Side-chain substitutions in a nanobody against a MerR family regulator

The target is a MerR family transcriptional regulator from a Calditrichota bacterium, possibly just one domain of it: MVETSSQSGGIQKPKKKLYYSLKQTAVMLEMTPDDIKRWETHFPEIKPVRNRADNRYYTEKDVFLLLFIKDLLNEQKLSFEDARIAIDKYREELVEKENLRLKQTLAEIRMEIDEMLTVLNEPL

The starting nanobody is: EVQLQASGGGLVQPGGSLRLSCAASGIRFGINVMSWYRQAPGKQREVVATISPKGSTYYQDSVEGRFTISRDMAKNTVYLQMNSLKPEDTAVYFCNAIIIRRGLLTYWGQGTQVTVSS

Co-folded model of the target and the binder:
Amino acid sequence: MVETSSQSGGIQKPKKKLYYSLKQTAVMLEMTPDDIKRWETHFPEIKPVRNRADNRYYTEKDVFLLLFIKDLLNEQKLSFEDARIAIDKYREELVEKENLRLKQTLAEIRMEIDEMLTVLNEPL
Amino acid sequence: EVQLQASGGGLVQPGGSLRLSCAASGIRFGINVMSWYRQAPGKQREVVATISPKGSTYYQDSVEGRFTISRDMAKNTVYLQMNSLKPEDTAVYFCNAIIIRRGLLTYWGQGTQVTVSS
Repeated sequence: MVETSSQSGGIQKPKKKLYYSLKQTAVMLEMTPDDIKRWETHFPEIKPVRNRADNRYYTEKDVFLLLFIKDLLNEQKLSFEDARIAIDKYREELVEKENLRLKQTLAEIRMEIDEMLTVLNEPL
Repeated sequence: EVQLQASGGGLVQPGGSLRLSCAASGIRFGINVMSWYRQAPGKQREVVATISPKGSTYYQDSVEGRFTISRDMAKNTVYLQMNSLKPEDTAVYFCNAIIIRRGLLTYWGQGTQVTVSS
């Protein structure tokens, strides 16, 4: 399931969260649903949204992490412990990238505000 | 550069059929997940079907049994065969590619309009 940003007149919060069902995620990862559930036990950073019927919905971040774990375990042949270490480093890098993106956005907004203030403070 | 070119939309009567095509370029064979999404006016974009590099498929419940996603590996093209079309299938359809090798990179094609009306 995909959520996209919809624009109507005015300012709206970005609608950027994409949710994937367990069934779609399993197809994307080429894994069984049971293996994905097992990986949740080993990697508690994977926190799908659940309803009362135990239906799981994964964010884009969760899917990216699952794909990273698959590469670590299946292609790089890491143990769960070594994959644990790599996951921690990956999460630190994601936080740094998100902070940089936010900083860039705030800088752009500040430039727009400074431009408006310049016009308002113009001598008559 | 990754490019996705979707085509095959149009106007059909209820019960009709259409086949959408999405040709991908700049992507290596067998390393990408391909999907079709749709967006009706005033609605959120939703997944319709997904195909993995190994050919495993996923379908949204409302289209399963009516729509078939397939892939021609030689042409790196993904198809959506849409049978028994209903007015609720009216939407702009988008193809999507997810490339794993450099993190998770997501690419969207231009939409193609599908209109089902009598």

Numbering runs sequentially along each chain, not by an antibody scheme. On the target, the site includes a largely polar patch (K23, Q24, V27, M28, E30) and a hydrophobic helical face (F64, L67, F68), with E60, Y90, L94, K97 and an N-terminal loop nearby. The nanobody initially meets the first patch mainly with CDR2 and the second with CDR3. Every structure and effect here comes from computational prediction, not measurement.

Trial 1 is T50S+T57L, in CDR2. T50 hydrogen-bonds to target Q24, while T57 only grazes target V27. The pair is computed to be strongly unfavorable, and no reliable pose emerges. Serine keeps the hydroxyl but lacks the methyl that may orient it, though the leucine could equally be responsible.

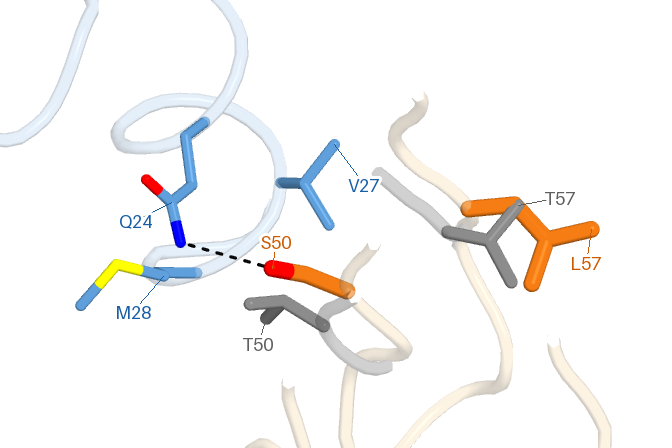
T50S+T57L near target Q24, V27 and M28, with old side chains gray, new ones orange and target residues blue. Throughout, dashed lines are the polar contacts of just the one model drawn; a bond that most other predictions lack is treated as absent in the text.

Trial 2 tries I98L in CDR3, where the isoleucine brushes target M28. Predicted binding is essentially unchanged. The leucine sits more fully against M28 and the pose moves, but this brings no evident gain, so I98 stays.

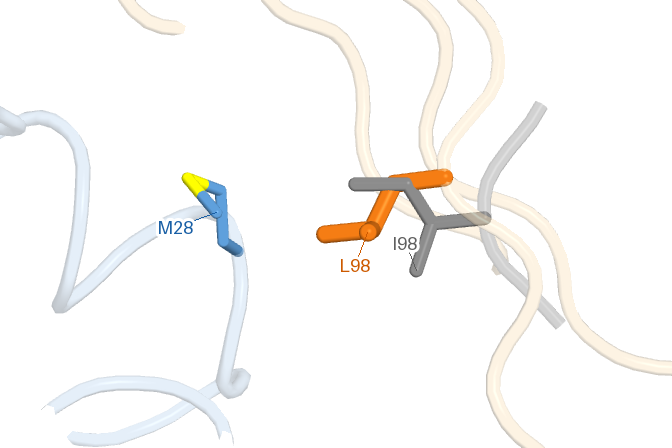
I98L beside target M28.

Trial 3 makes T50R alone, replacing the hydrogen-bond partner of target Q24. The variant is a far poorer predicted binder, with no dependable placement on the target. A long, charged arginine probably cannot fit where a small hydroxyl residue meets Q24.

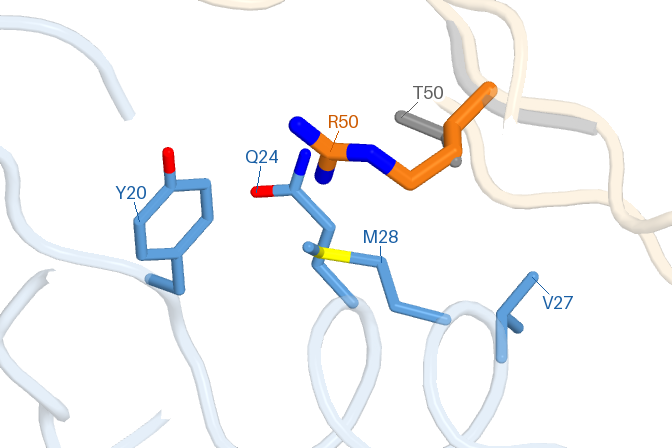
T50R laid onto the earlier design's pose, with target Y20, Q24, V27 and M28.

Trial 4 is L104I, at a CDR3 leucine resting on target F64 and L67. The prediction stays about level, and leucine is retained. In a shifted pose, isoleucine also reaches target F68, while binder I98 meets F64 and L67 and binder P53 meets target E30. Either isomer seems to suit the hydrophobic face in this loop.

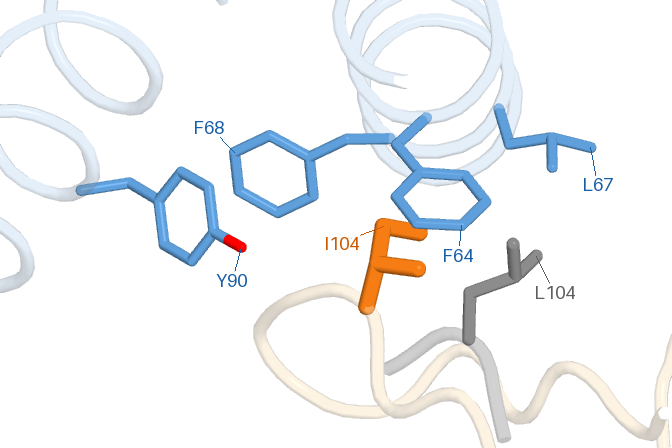
L104I among target F64, L67, F68 and Y90.

Trial 5 combines G103P+L104V. G103 has no persistent target contact, and L104 lies against target F64 and L67. The pair is predicted to strengthen binding and becomes the running best. The pose shifts, with P103 against target Y90, V104 against F64 and F68, and binder I98 and T106 also on F64. Proline may stiffen the loop while offering its ring to the tyrosine, but the two substitutions cannot be credited separately.

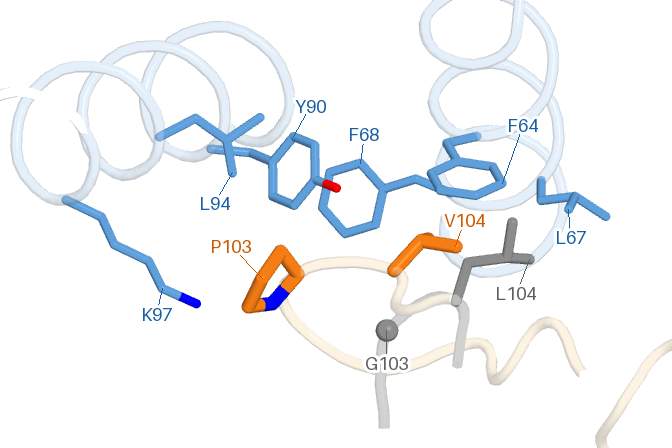
G103P+L104V with target F64, L67, F68, Y90, L94 and K97.

Trial 6 introduces L105D at a CDR3 residue with no lasting hold on the target. This is computed to be favorable and is carried forward. The aspartate only skims target F64, so contacts do not explain the gain. A position left facing solvent may simply suit a charged group better than a greasy one.

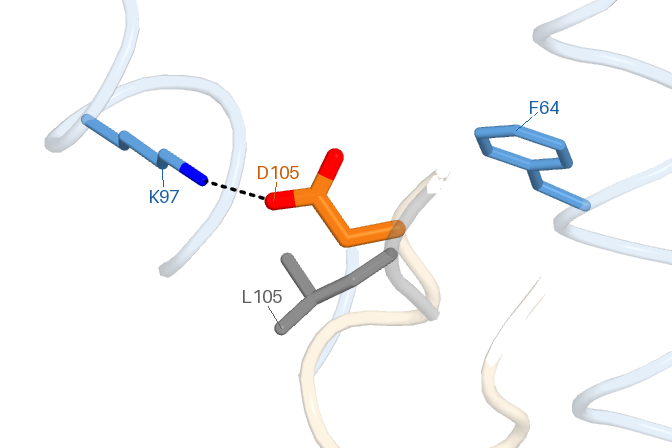
L105D with target F64 and K97.

Trial 7 is T57S+V104I. T57 brushes target V27, while V104 contacts target F64 and F68 and, in the running best, makes a backbone hydrogen bond to Y90. The variant is predicted to bind much more weakly. S57 still brushes V27, but I104 keeps only F64, and binder P103 leaves Y90. Isoleucine was tolerated earlier, so perhaps the proline-containing loop has less room for it, although T57S may contribute.

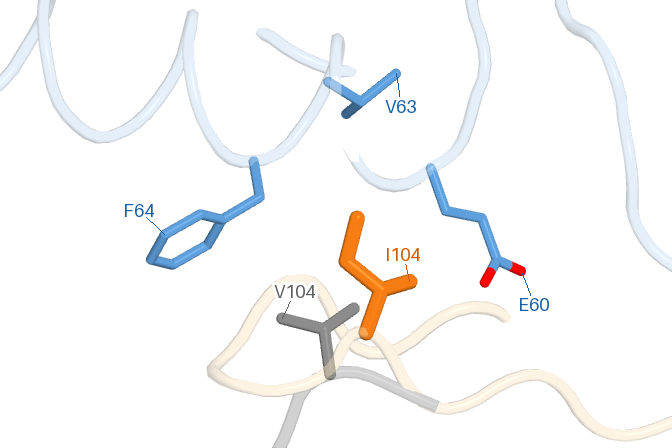
V104I with target E60, V63 and F64, the old binder laid onto the new pose.

Trial 8 pairs S52G+Y58N in CDR2. S52 touches target V27 and hydrogen-bonds to E30, and Y58 spreads across target K23, Q24 and V27. Together they are predicted to weaken binding greatly, leaving no trustworthy pose. Losing both a hydroxyl and a broad aromatic ring plausibly strips away much of CDR2's grip.

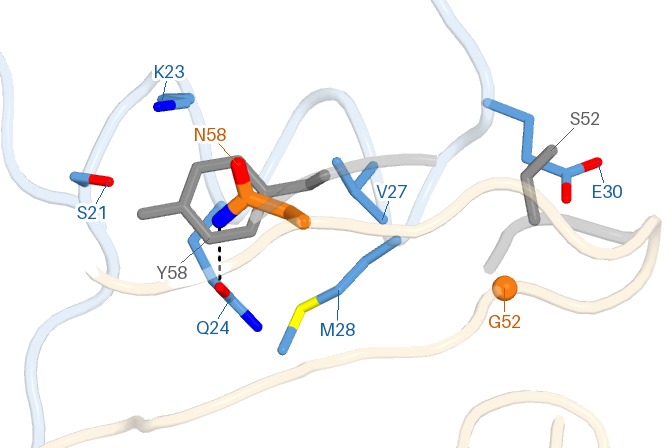
S52G+Y58N with target K23, Q24, V27 and E30.

Trial 9 makes R101G+T106N in CDR3. R101 has no consistent partner, and T106 leans on target F64. The result is a better predicted binder and the new running best. N106 keeps F64 and hydrogen-bonds to target E60, while G101 lightly touches F68 and Y90. Binder R45 gains target P14 and a hydrogen bond to the Q12 backbone, and P103 gains L94, although S52 loses V27. The amide may suit this acidic edge, or glycine may ease the loop's turn.

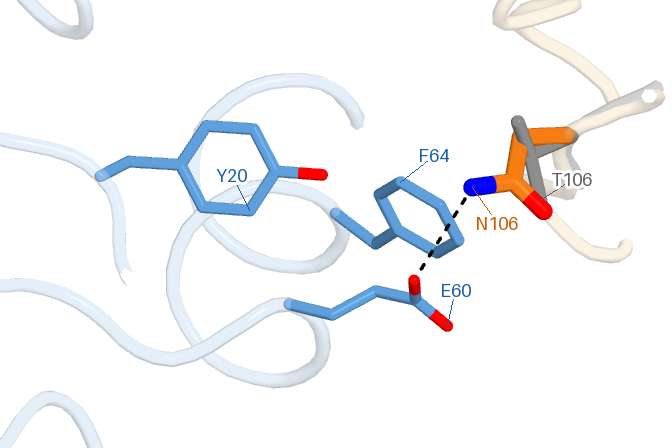
T106N with target Y20, E60 and F64.

Trial 10 is S35I+G55S. S35 in CDR1 makes glancing contact with target Q24, as does G55 in CDR2 with target E30. The computed effect is strongly unfavorable, and the model cannot place the nanobody with confidence. Isoleucine may crowd the space near Q24, or the CDR2 turn may need glycine's flexibility.

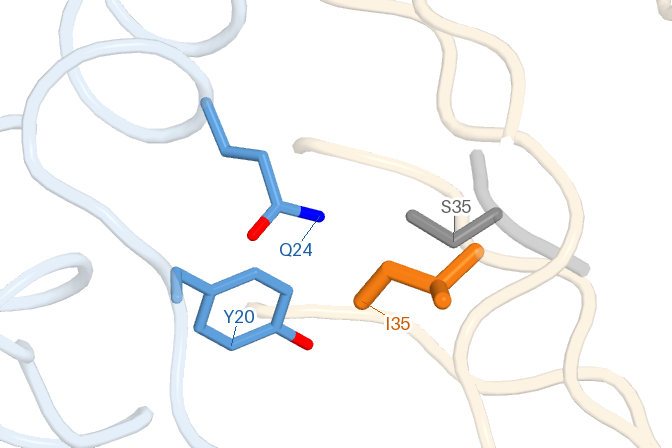
S35I near target Y20 and Q24.

Trial 11 tests K54G, at a CDR2 lysine that lies against target E30 and hydrogen-bonds to it through the backbone. Predicted binding hardly moves, and K54 is kept. Glycine preserves the hydrogen bond, though binder P103 loses target L94. Despite the opposite charges, the lysine side chain apparently adds little at E30.

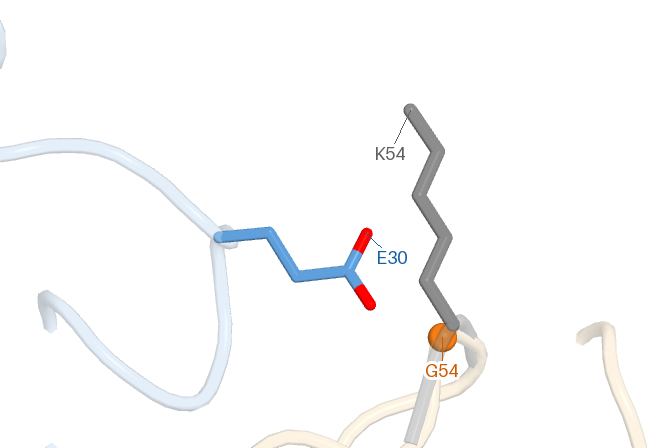
K54G beside target E30.

Trial 12 combines Y58E+V104P. Y58 covers target K23, Q24 and V27, and V104 holds F64, F68 and the backbone bond to Y90. This is a much poorer predicted binder. E58 keeps the same neighbors and forms a salt bridge with K23, while P104 touches F64, L67 and F68 but has no backbone NH to donate, and the Y90 bond disappears. As the pose shifts, binder Y37 trades target Q24 for Y20, and R45 trades Q12 and P14 for L18. An exposed salt bridge probably cannot repay the lost aromatic ring and hydrogen bonds.

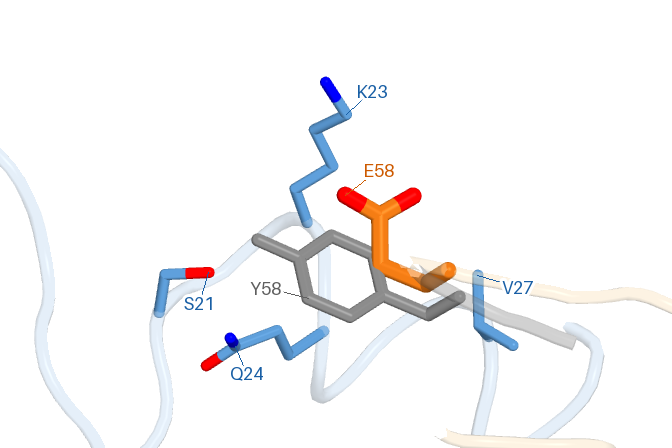
Y58E with target S21, K23, Q24 and V27.

Trial 13 is S52D+V104A, changing the serine bonded to target E30 and the valine that engages target F64, F68 and Y90. Binding is predicted to weaken sharply, and no convincing pose is found. Aspartate could repel E30, and alanine offers the phenylalanines little surface, so either might be the cause.

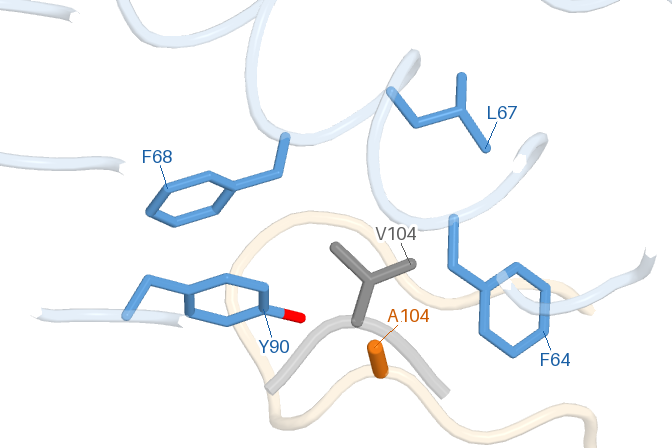
V104A laid onto the earlier design's pose, with target F64, L67, F68 and Y90.

Trial 14 makes K54R+V104L. K54 contacts target E30, and V104 contacts target F64, F68 and Y90. The variant is predicted to bind far more weakly. R54 reproduces the lysine's contacts and binder S52 regains target V27, but the pose moves. L104 keeps both phenylalanines without the Y90 bond, and P103 loses Y90 and L94. That points toward the larger leucine displacing CDR3, though it is not tested alone here.

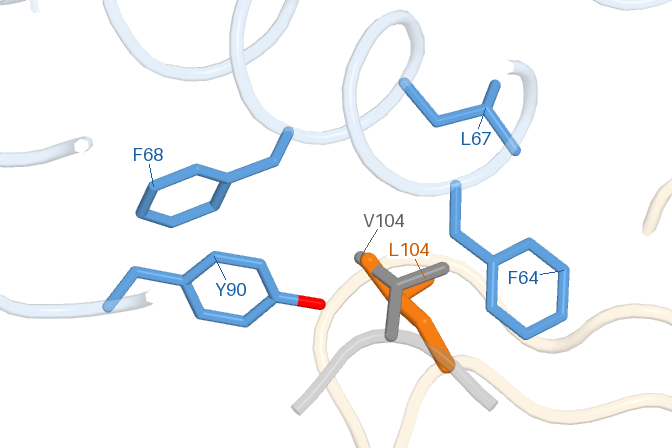
V104L among target F64, L67, F68 and Y90.

Trial 15 is N106F, replacing the asparagine that bonds to target E60 and touches F64. It is computed to be highly unfavorable. The ring contacts target E60, V63 and F64, and binder R102 gains Q76 and a salt bridge to D71. However, the E60 hydrogen bond goes, I98 leaves F64, and P103 leaves Y90 and L94. The bulky ring seems to lever the loop out of position.

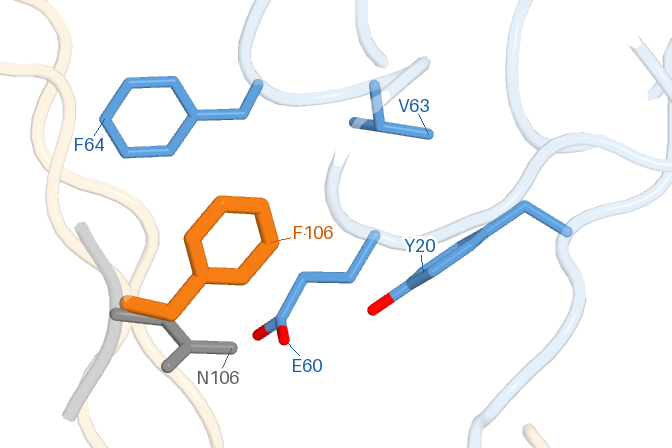
N106F with target Y20, E60, V63 and F64.

Trial 16 pairs P53N+N106L. P53 in CDR2 just reaches target E30, and N106 engages target E60 and F64. The prediction is about even with the running best, which stands. N53 makes a backbone hydrogen bond to E30, and L106 keeps F64 but not E60. Binder V33 and I98 gain target L67 and P103 gains K97, while several framework contacts with the target's N-terminal loop fall away. Unless N53 is compensating, the E60 bond looks dispensable, which suggests that phenylalanine's trouble was its bulk.

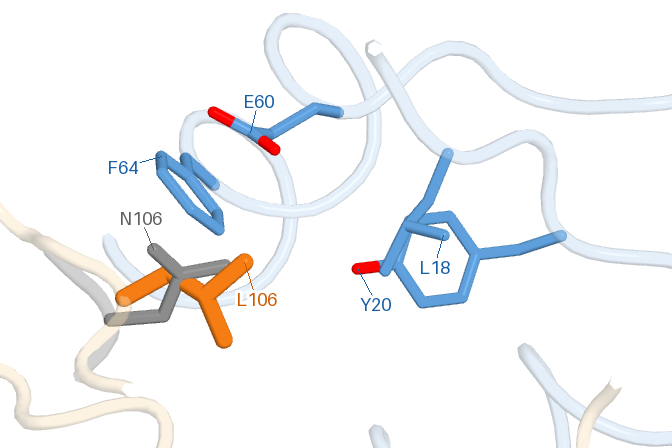
N106L with target L18, Y20, E60 and F64.

Trial 17 tries S56Y, at a CDR2 serine in marginal contact with target V27. There is no appreciable change in predicted binding, and S56 remains. The tyrosine rests against target E30 and binder P103 gains target K97, suggesting that this edge has room for a large residue but gains little from one.

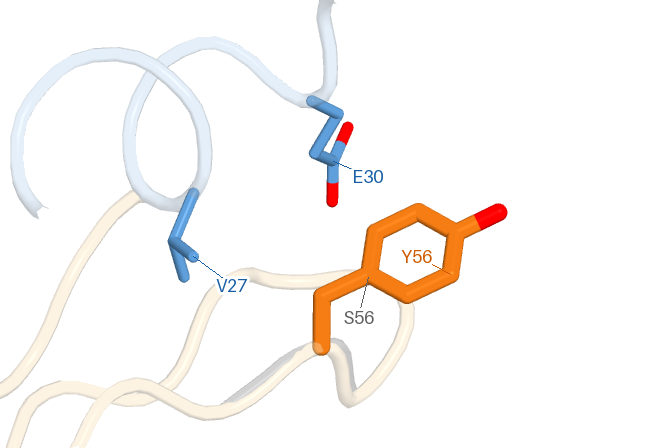
S56Y near target V27 and E30.

The best design overall comes from trial 9 and carries R101G+G103P+L104V+L105D+T106N, all in CDR3. It is a far better predicted binder than the start, with a confidently modelled interface: EVQLQASGGGLVQPGGSLRLSCAASGIRFGINVMSWYRQAPGKQREVVATISPKGSTYYQDSVEGRFTISRDMAKNTVYLQMNSLKPEDTAVYFCNAIIIGRPVDNYWGQGTQVTVSS

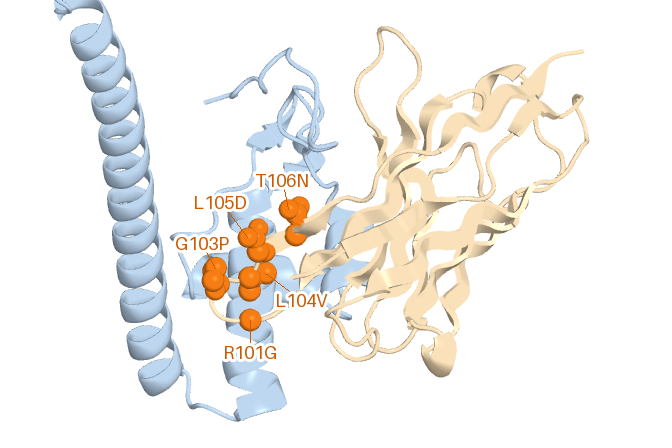
The final complex, with the target pale blue, the nanobody pale orange and side chains that differ from the start as orange spheres.

On the target's polar patch, the predictions favor keeping the binder's original residues: threonine at 50 for Q24, a small neutral hydroxyl at 52 for E30, and an aromatic at 58 across K23, Q24 and V27. Binder position 54 appears to work through its backbone. In the final model, binder V33 covers target M28, and framework residues Y37, Q44, R45 and W108 meet Q24 and the N-terminal loop, though none of these is varied.

On the hydrophobic face, the predictions favor a compact CDR3, with I98 and I100 against target F64 and L67, proline at 103 against Y90 and L94, and valine at 104 against F64 and F68, its backbone free to bond to Y90. They also favor aspartate over leucine at 105, and a medium-sized residue at 106, with asparagine there arriving alongside glycine at 101. They disfavor arginine at 50 and phenylalanine at 106. On evidence from paired substitutions only, they also argue against an acid at 52, bulk at 35, removing the ring at 58, and replacing V104 once P103 is present.